Edits to a minibinder against a DUF86 domain-containing protein from Acidimicrobiia

Target sequence: MTPAGPDREVVGRRLRALDDALADLEILRDVSVDRLRAEPLTRAAAERLLQVVVDLAIDVNAHLVVTALGRAPATGRESFTLLVDVGAIDQELADRLAPSAGLRNVLVHRYTDIRVELVAAAIGPVLDDFAAYVRAVATHIA

Starting binder sequence: MSSIAESLRKAYSLIEKLSDPASRAKKKRIFYDFIVGLFDNGEFNEELAGEALKEFESEPLTPEEQEILRLLKEVFEALLN

Predicted starting complex, target first:
Amino acid sequence: MTPAGPDREVVGRRLRALDDALADLEILRDVSVDRLRAEPLTRAAAERLLQVVVDLAIDVNAHLVVTALGRAPATGRESFTLLVDVGAIDQELADRLAPSAGLRNVLVHRYTDIRVELVAAAIGPVLDDFAAYVRAVATHIA
Amino acid sequence: MSSIAESLRKAYSLIEKLSDPASRAKKKRIFYDFIVGLFDNGEFNEELAGEALKEFESEPLTPEEQEILRLLKEVFEALLN
């Protein structure tokens, strides 16, 4: 079931915000760990953009899941899994995206050197998988 | 030791080059689960990261997949010490 007018407009706005965040994050795709350590503003931007991408996607998932299935997802991870039942993404993409909900937990805890390493390592995968997400969901609501 | 980020980026790059789409999708999922275990709730969760590695090894691996596993184990060992 695809969303009707107002829900479609809300989802569309979230997808545009997500796409904008991905465009900004793309600037940092190959950022070095050394640069992230040395440049607090660049580090904050990378961390914030990763958080924004995952959070916007989970919000979109919740709207789609409630509309189609009549219930809210219990977790961010489940929100991606249930999108298969909605018909918005295929199983292969859901399998790739569901763990990304856990990155949110990484980003909300205290800064450490290991966190910078994980942020640097996550940018490429997030860019690739969430570009596919945006395309699939945009098609679903079109 | 190599940078943790360098090993993780290399591992991800190799996962993207896997030719079997089902294996590629599964290994990407495990990769994310592993990363989450490296910094679970602010701490290295050896059990959670270790379970991801066990799942990675749950089936016979191609040489390319063996190299991915080697890189992930290198990260795991670096955090154990």
């Amino acid at each position: 079931m695809t969303p009707a007018g107002p829900d479609r407009e809300v989802v569309g706005r979230r997808l545009r915000a997500l796409d904008d965040a991905l465009a900004d994050l793309e600037i940092l795709r190959d950022v070095s760990v050394d640069r992230l350590r040395a440049e607090p503003l660049t580090r904050a931007a990378a961390e914030r953009l990763l958080q924004v991408v995952v959070d916007l996607a989970i919000d979109v998932n919740a709207h789609l899941v409630v509309t189609a299935l009549g219930r809210a997802p219990a977790t961010g991870r489940e929100s991606f899994t249930l999108l298969v039942d909605v018909g918005a993404i295929d199983q292969e993409l859901a399998d790739r995206l569901a763990p990304s909900a856990g990155l949110r937990n990484v980003l909300v805890h205290r800064y450490t050197d290991i966190r910078v390493e994980l942020v640097a390592a996550a940018i490429g995968p997030v860019l690739d998988d969430f570009a596919a997400y945006v395309r699939a969901v945009a098609t679903h609501i079109a | 030791m190599s940078s943790i980020a360098e090993s993780l980026r290399k591992a991800y790059s190799l996962i993207e080059k896997l030719s079997d789409p089902a294996s590629r999708a599964k290994k990407k999922r495990i990769f994310y689960d592993f990363i989450v275990g490296l910094f679970d709730n602010g701490e290295f969760n050896e059990e959670l990261a270790g379970e991801a590695l066990k799942e990675f090894e749950s089936e016979p691996l191609t040489p390319e997949e063996q190299e991915i596993l080697r890189l992930l184990k290198e990260v795991f060992e670096a955090l154990l010490n």

Every structure and every verdict on binding here comes from computation, not from experiment.

1. With p.Arg29Gln + p.Asn41Thr, predicted affinity decreases, and the starting binder remains the working design. Binder Arg29, in helix 2, only grazes target Asp95 and Pro99, while the binder's loop residue Asn41 hydrogen-bonds to target His109. The shorter threonine may not reach that histidine, but the mutant cannot be placed reliably on the target, and neither edit can be singled out.

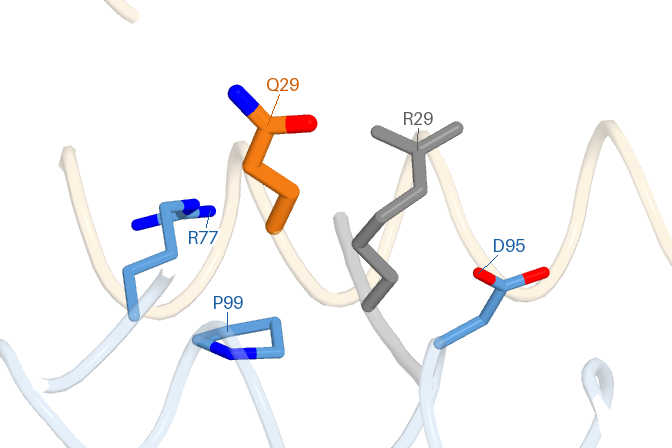
Binder p.Arg29Gln near target Arg77, Asp95 and Pro99, with the old side chain in gray, the new one in orange and target residues in blue. Dashes in these pictures mark polar contacts in a single prediction; the text follows the consensus of the predictions, so the two can differ.

2. The mutant p.Tyr12Met + p.Lys28Tyr is inferior by the score and is dropped. In the working design, Tyr12 of helix 1 rests on target Pro125 and hydrogen-bonds to target Asp128. Binder Lys28, in helix 2, forms a salt bridge with target Asp129, although it also lies against the positive target Arg96. The mutant's pose is uncertain, but each edit takes a polar partner away from an aspartate, which is a plausible cost.

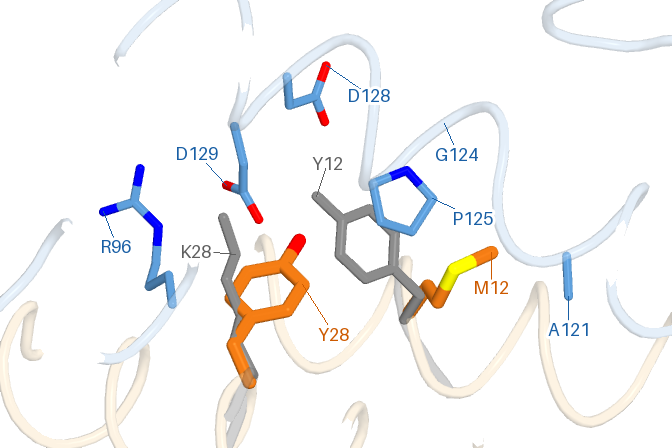
Binder p.Tyr12Met + p.Lys28Tyr laid onto the earlier pose, with target Arg96, Pro125, Asp128 and Asp129.

3. Predicted affinity is far higher for p.Ala25Glu + p.Tyr32Trp, which becomes the working design. Both edits are in helix 2. Binder Ala25 simply touches target Glu92 and Arg96, whereas glutamate makes a salt bridge with that arginine. At binder position 32, tryptophan gives up the tyrosine's contact with target Pro99 and its bond to the target Pro125 backbone. It still hydrogen-bonds to target Asp129, and its broader ring extends beyond target Leu103 and Pro125 to reach Arg96, Ser100 and Val126. Both the charge pair and the wider packing could contribute.

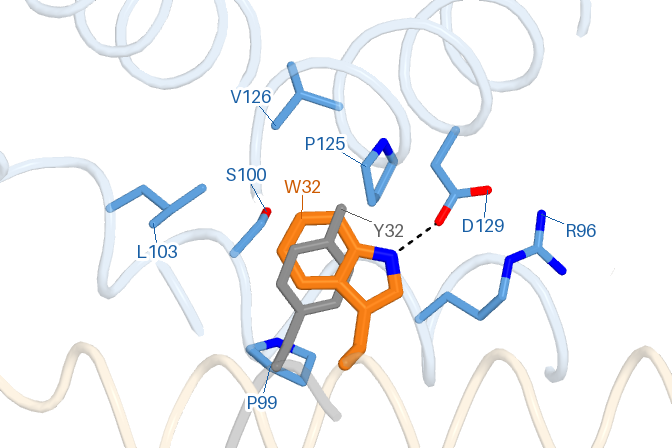
Binder p.Tyr32Trp among target Arg96, Pro99, Ser100, Leu103, Pro125, Val126 and Asp129.

4. The edit p.Phe39Tyr leaves predicted affinity about the same and is not kept. Binder Phe39, at the end of helix 2, lies against target Leu103 and Leu118. Tyrosine contacts target Val106, Ile114, Arg115 and Leu118, and adds hydrogen bonds to target Thr112 and the Arg110 backbone. Those bonds may do no more than repay the cost of taking a hydroxyl out of water.

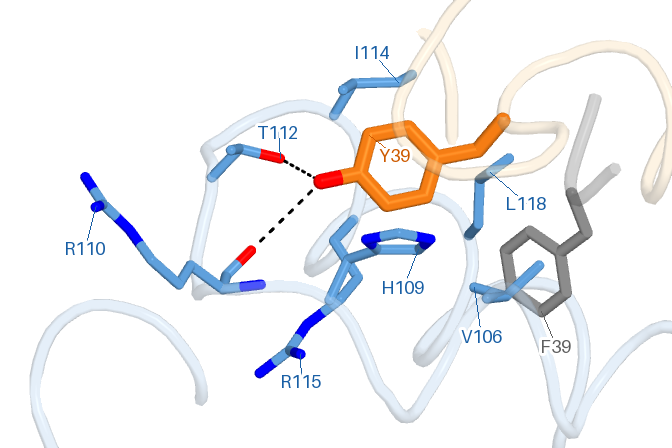
Binder p.Phe39Tyr with target Val106, Arg110, Thr112, Ile114, Arg115 and Leu118.

5. By the model, p.Leu8Lys + p.Gly42His is much less likely to bind, so the working design stands. Binder Leu8, in helix 1, sits on target Ala121, and binder Gly42, in a loop, just brushes target His109. Lysine brings a charge to a nonpolar contact, and histidine adds bulk where the loop may need flexibility. Either could be responsible, and there is no dependable pose to inspect.

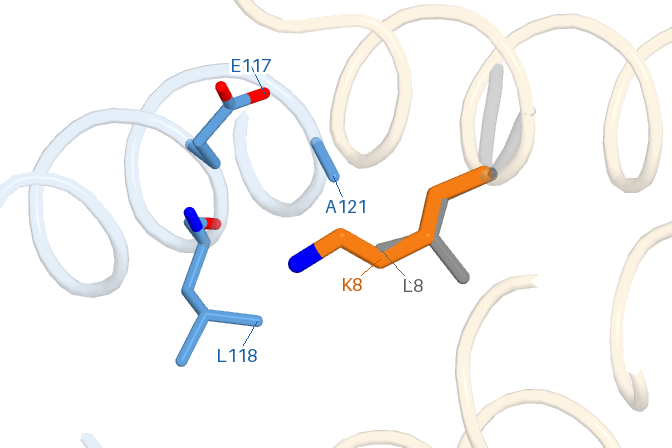
Binder p.Leu8Lys laid onto the earlier pose, beside target Glu117, Leu118 and Ala121.

6. The pair p.Tyr12Phe + p.Leu38Ile is predicted to destabilize the complex greatly and is discarded. Binder Phe12 still rests on target Pro125 but has no hydroxyl to offer target Asp128. In helix 2, the β-branched Ile38 loses the leucine's contact with target Leu118. The pose shifts: binder Ile35 now meets that leucine, binder Arg9 loses its bond to the target Arg29 backbone, and binder Trp32 leaves target Ser100. Edits that look conservative can together disturb both helices.

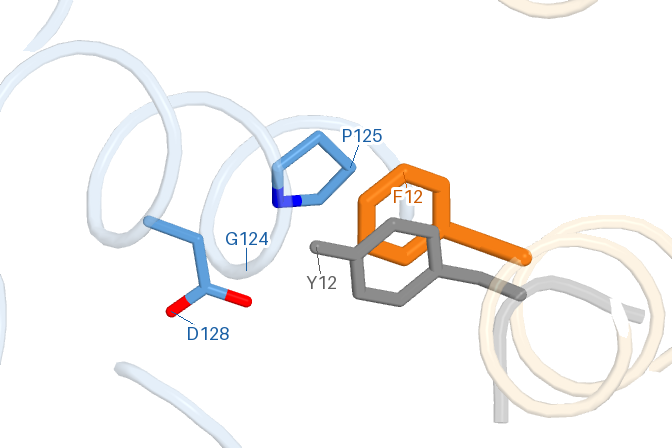
Binder p.Tyr12Phe with target Gly124, Pro125 and Asp128.

7. For p.Ile4Phe + p.Arg9Leu, predicted affinity decreases sharply, and neither edit is retained. Both lie in helix 1. Binder Ile4 touches target Glu117 and bonds to it through its own backbone, while binder Arg9 hydrogen-bonds to the target backbone at Arg29, Val31 and Ala120. A leucine side chain cannot donate to those carbonyls, and phenylalanine may crowd the start of the helix. Both ideas are inferences, since the mutant finds no convincing placement.

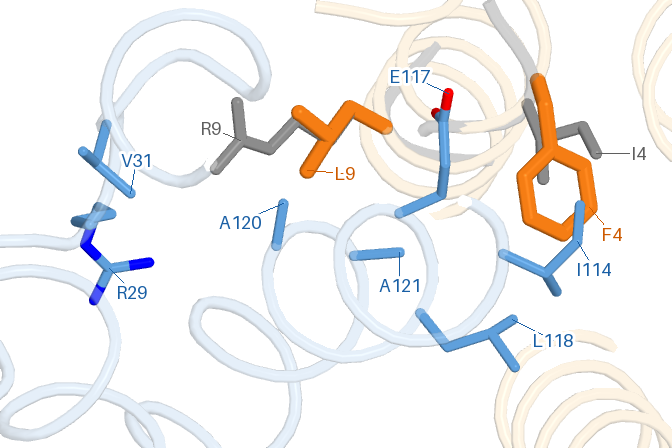
Binder p.Ile4Phe + p.Arg9Leu laid onto the earlier pose, with target Arg29, Val31, Glu117 and Ala120.

8. The single edit p.Glu16Lys is far superior by the score and joins the working design. Binder Glu16, in helix 1, holds a negative charge close to target Asp128. Lysine turns that repulsion into a salt bridge, and binder Tyr12 also gains contact with target Gly124. The lysine comes near the positive target Arg29, but pairing with the aspartate appears to matter more.

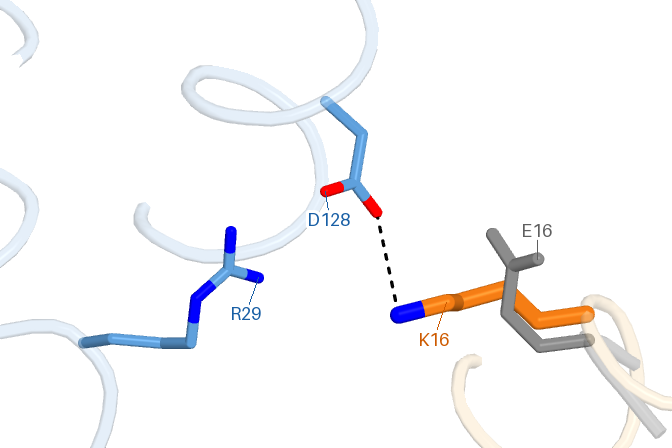
Binder p.Glu16Lys with target Arg29 and Asp128.

9. Predicted affinity is much lower with the reversion p.Trp32Tyr, so tryptophan stays. Binder Tyr32 keeps the hydrogen bond to target Asp129 and recovers the one to the target Pro125 backbone, but it no longer reaches target Arg96 or Val126. This mutant isolates position 32, and it suggests that the fit of the indole is worth more than the added hydrogen bond.

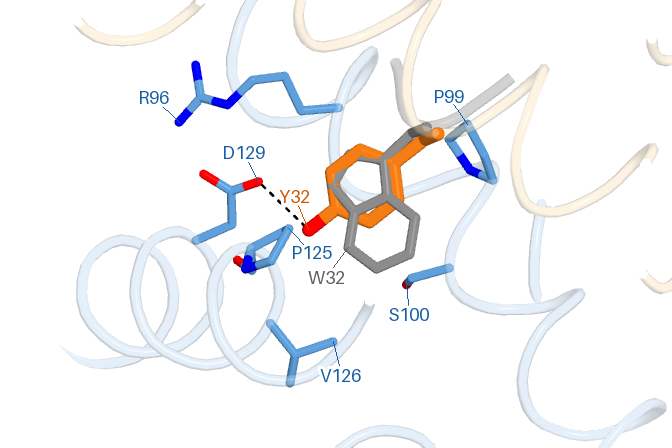
Binder p.Trp32Tyr among target Arg96, Pro99, Ser100, Pro125, Val126 and Asp129.

10. The mutant p.Phe31Tyr + p.Leu79Glu is less likely to bind, by the model, and is set aside. Either ring at binder position 31, in helix 2, leans on target Pro125. In helix 4, Leu79 contacts target Ile114, whereas Glu79 forms a salt bridge with target Arg115. Binder Ile4 also loses its packing against target Glu117, and binder Ala5 its backbone bond to that residue. The new charge pair seems not to make up for these losses.

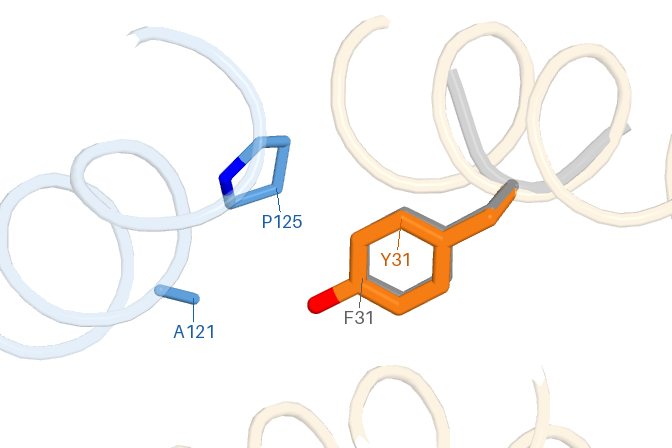
Binder p.Phe31Tyr beside target Ala121 and Pro125.

11. With p.Trp32Ala + p.Leu79Ile, predicted affinity is lower, and the working design is unchanged. Binder Ala32 touches only target Pro99, giving up the rest of the indole's packing and the bond to target Asp129. Binder Ile79 makes no lasting contact in place of the leucine's with target Ile114. Lost packing is a likely cause, though the contacts do not explain why this mutant suffers less than the tyrosine reversion.

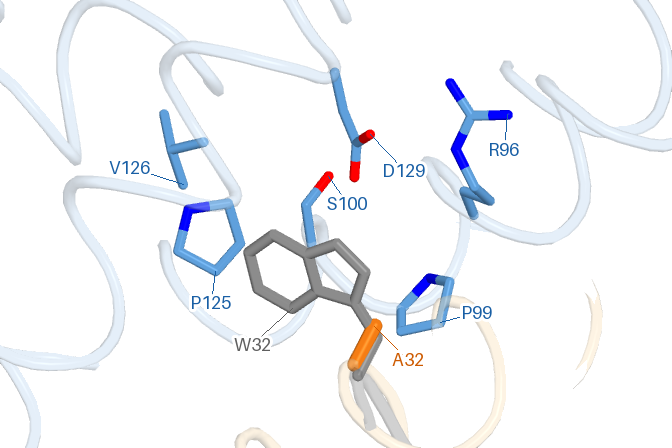
Binder p.Trp32Ala with target Arg96, Pro99, Ser100, Pro125, Val126 and Asp129.

12. The combination p.Asp33Glu + p.Phe39Gly is predicted to stabilize the complex, and both edits are carried forward. In helix 2, binder Asp33 scarcely reaches target Arg77 and Pro99; the longer glutamate makes a salt bridge with the arginine and lies against the proline. Binder Gly39 gives up the ring's contacts with target Val106, Arg115 and Leu118, and bonds to that valine backbone to backbone. Binder Gly42 gains a similar bond with target Asn105, while binder Trp32 loses touch with target Arg96. Removing the ring may let the main chains approach, but the credit cannot be divided between the edits.

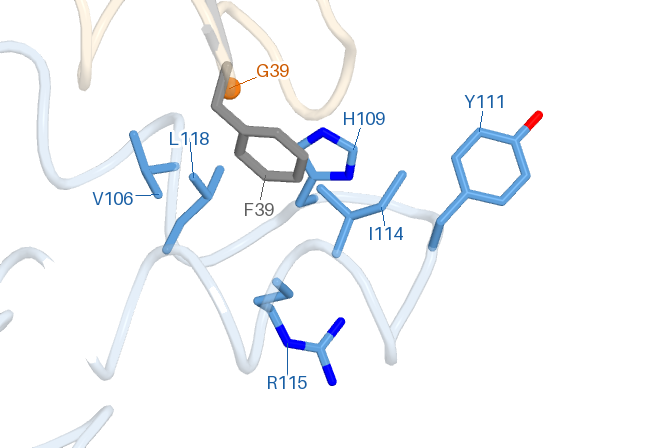
Binder p.Phe39Gly with target Val106, His109, Ile114, Arg115 and Leu118.

13. By the score, p.Val36Phe is inferior, and valine stays. Both side chains at this helix 2 position lie against target Gly102, so the larger ring finds no new partner. Binder Ser3 and Ile4 gain hydrogen bonds to target Glu117, but binder Trp32 loses contact with target Leu103. A target glycine lets helices come close, and extra bulk opposite it probably spoils that fit.

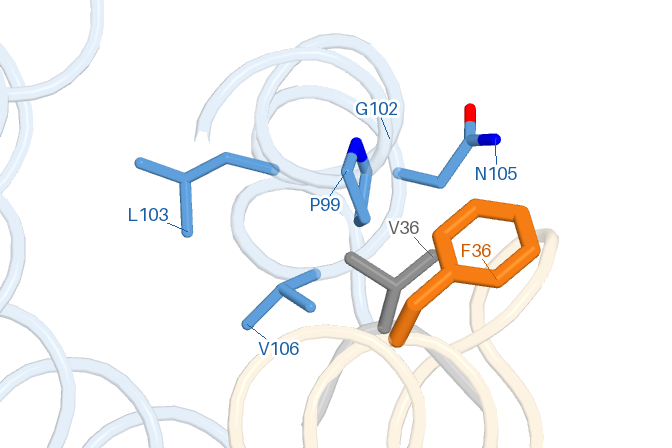
Binder p.Val36Phe with target Pro99, Gly102, Leu103, Asn105 and Val106.

14. Predicted affinity decreases steeply for p.Trp32Glu + p.Asp40Asn, which is not kept. Binder Glu32 still touches target Pro99 and Pro125 but loses target Ser100, Leu103 and Val126. It also puts a negative charge beside target Asp129, where the indole donates a hydrogen bond. The binder's loop residue 40 only skims the target in either form, though binder Gly42 loses its bond with target Asn105. Position 32 is the likelier cause, in keeping with the other mutants that remove tryptophan.

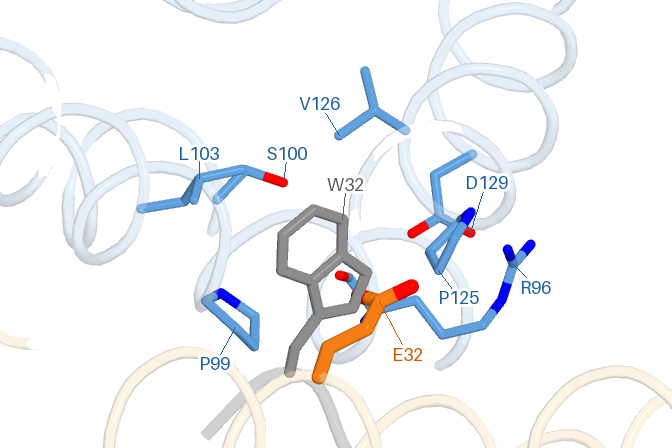
Binder p.Trp32Glu among target Pro99, Ser100, Leu103, Pro125, Val126 and Asp129.

15. The mutant p.Glu43Gln is about level with the working design by the score, so glutamate remains. Binder Glu43, in a loop, forms a salt bridge with target Arg110. Glutamine stays against that arginine without the charge, and binder Ile4 gains a backbone bond to target Glu117. This salt bridge appears to add little, perhaps because water competes for it.

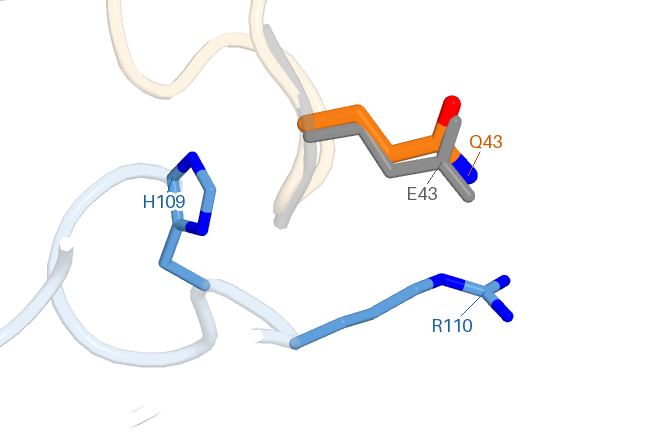
Binder p.Glu43Gln beside target His109 and Arg110.

16. With p.Ile35Leu + p.Gly37Ala, predicted affinity increases, giving a new working design. In helix 2, binder Ile35 makes only glancing contact with target Val106 and Ala121, whereas leucine settles against target Ala122. Binder position 37 has no persistent target contact as either residue, so any benefit from alanine may come from favoring the helix. Binder Ile4 gains a backbone bond to target Glu117, and binder Tyr12 and Trp32 add packing with target Asp128 and Arg96, respectively, although binder Gly42 loses its bond to target Asn105. Neither edit is tested alone.

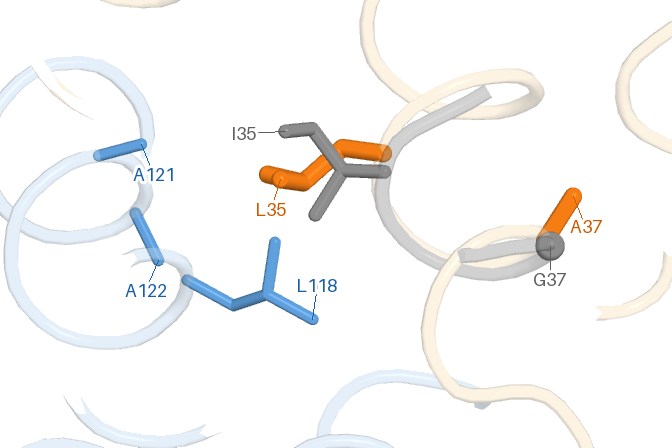
Binder p.Ile35Leu + p.Gly37Ala with target Leu118, Ala121 and Ala122.

17. The edit p.Ala5Arg makes the binder far less likely to bind, by the model, and is dropped. Binder Ala5, near the start of helix 1, sits against target Glu117 and hydrogen-bonds to it through the backbone. Arginine could in principle pair with that glutamate, yet no trustworthy pose emerges. There is probably too little room for a long side chain.

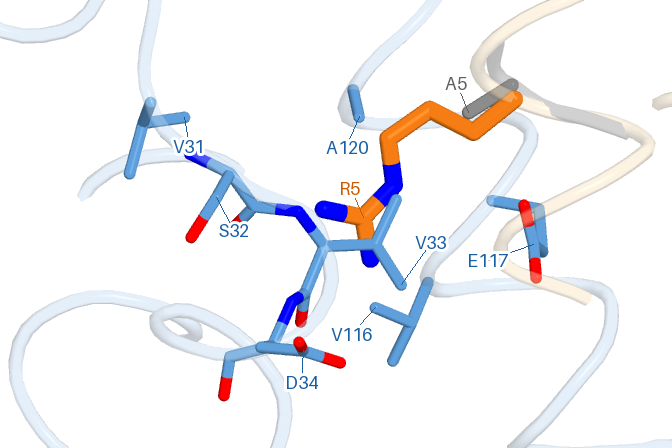
Binder p.Ala5Arg laid onto the earlier pose, with target Val31, Ser32, Val33, Glu117 and Ala120.

18. The pair p.Tyr12Met + p.Leu38Tyr is predicted to destabilize the complex severely and is not adopted. Binder Met12 merely grazes target Ala121, losing the tyrosine's packing on target Gly124, Pro125 and Asp128 and its bond to the aspartate. Binder Leu38 contacts target Leu118 and bonds through its backbone to target His109, whereas Tyr38 lies against target Val106, Arg110 and Tyr111. The pose shifts, and binder Ile4 and Ala5 lose their backbone bonds to target Glu117, which pairs with binder Arg9 instead. Either edit could drive this rearrangement.

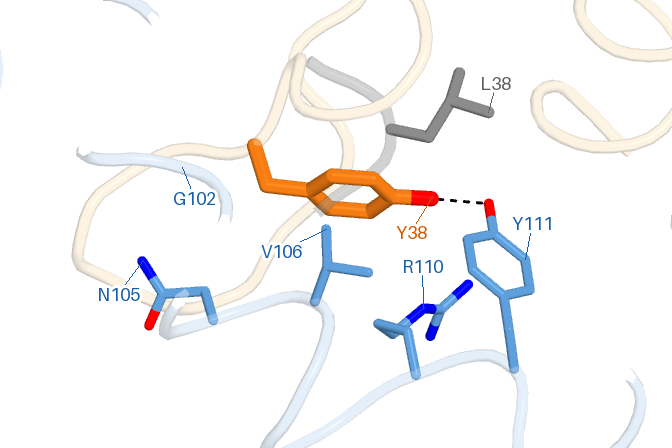
Binder p.Leu38Tyr, with the old binder laid onto the new pose, near target Val106, Arg110 and Tyr111.

The best design overall is mutant 16, which carries p.Glu16Lys + p.Ala25Glu + p.Tyr32Trp + p.Asp33Glu + p.Ile35Leu + p.Gly37Ala + p.Phe39Gly. Its predicted affinity is far higher than the starting binder's, and its interface is modelled with confidence.

Final binder sequence: MSSIAESLRKAYSLIKKLSDPASREKKKRIFWEFLVALGDNGEFNEELAGEALKEFESEPLTPEEQEILRLLKEVFEALLN

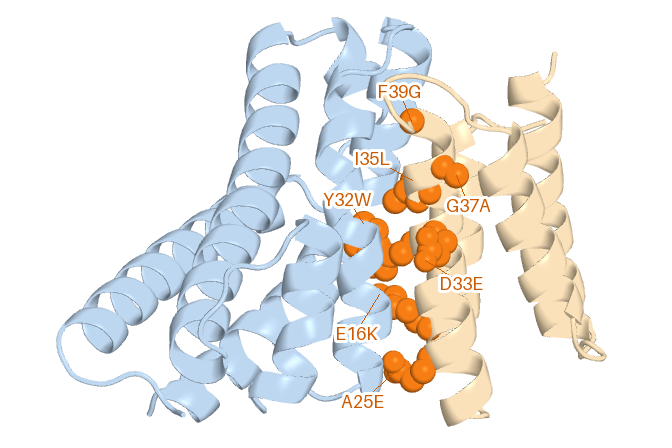
The whole final complex, with the target in pale blue, the binder in pale orange and the side chains that differ from the start as orange spheres.

The predictions favor a binder whose helices 1 and 2 cover the nonpolar target surface around Pro99, Ala121 and Pro125 and complement the charges beside it. The clearest preferences, each isolated by a single edit, are tryptophan at binder position 32, packing broadly and bonding to target Asp129, and lysine at position 16, opposite target Asp128. Paired edits support glutamates at binder positions 25 and 33, facing target Arg96 and Arg77, along with leucine at 35, alanine at 37 and glycine at 39.

The predictions also favor compact side chains at binder Ala5 and Val36. With less certainty, because they change only in pairs, they favor keeping binder Arg9 and Tyr12 as hydrogen-bond donors and binder Ile4, Leu8, Leu38 and Leu79 as aliphatic contacts. They disfavor acidic side chains beside target Asp128 or Asp129, bulk where the chains approach closely, and probably charges in place of the contacting leucines. An added hydrogen bond or salt bridge does not by itself raise predicted affinity, particularly when packing is lost in exchange.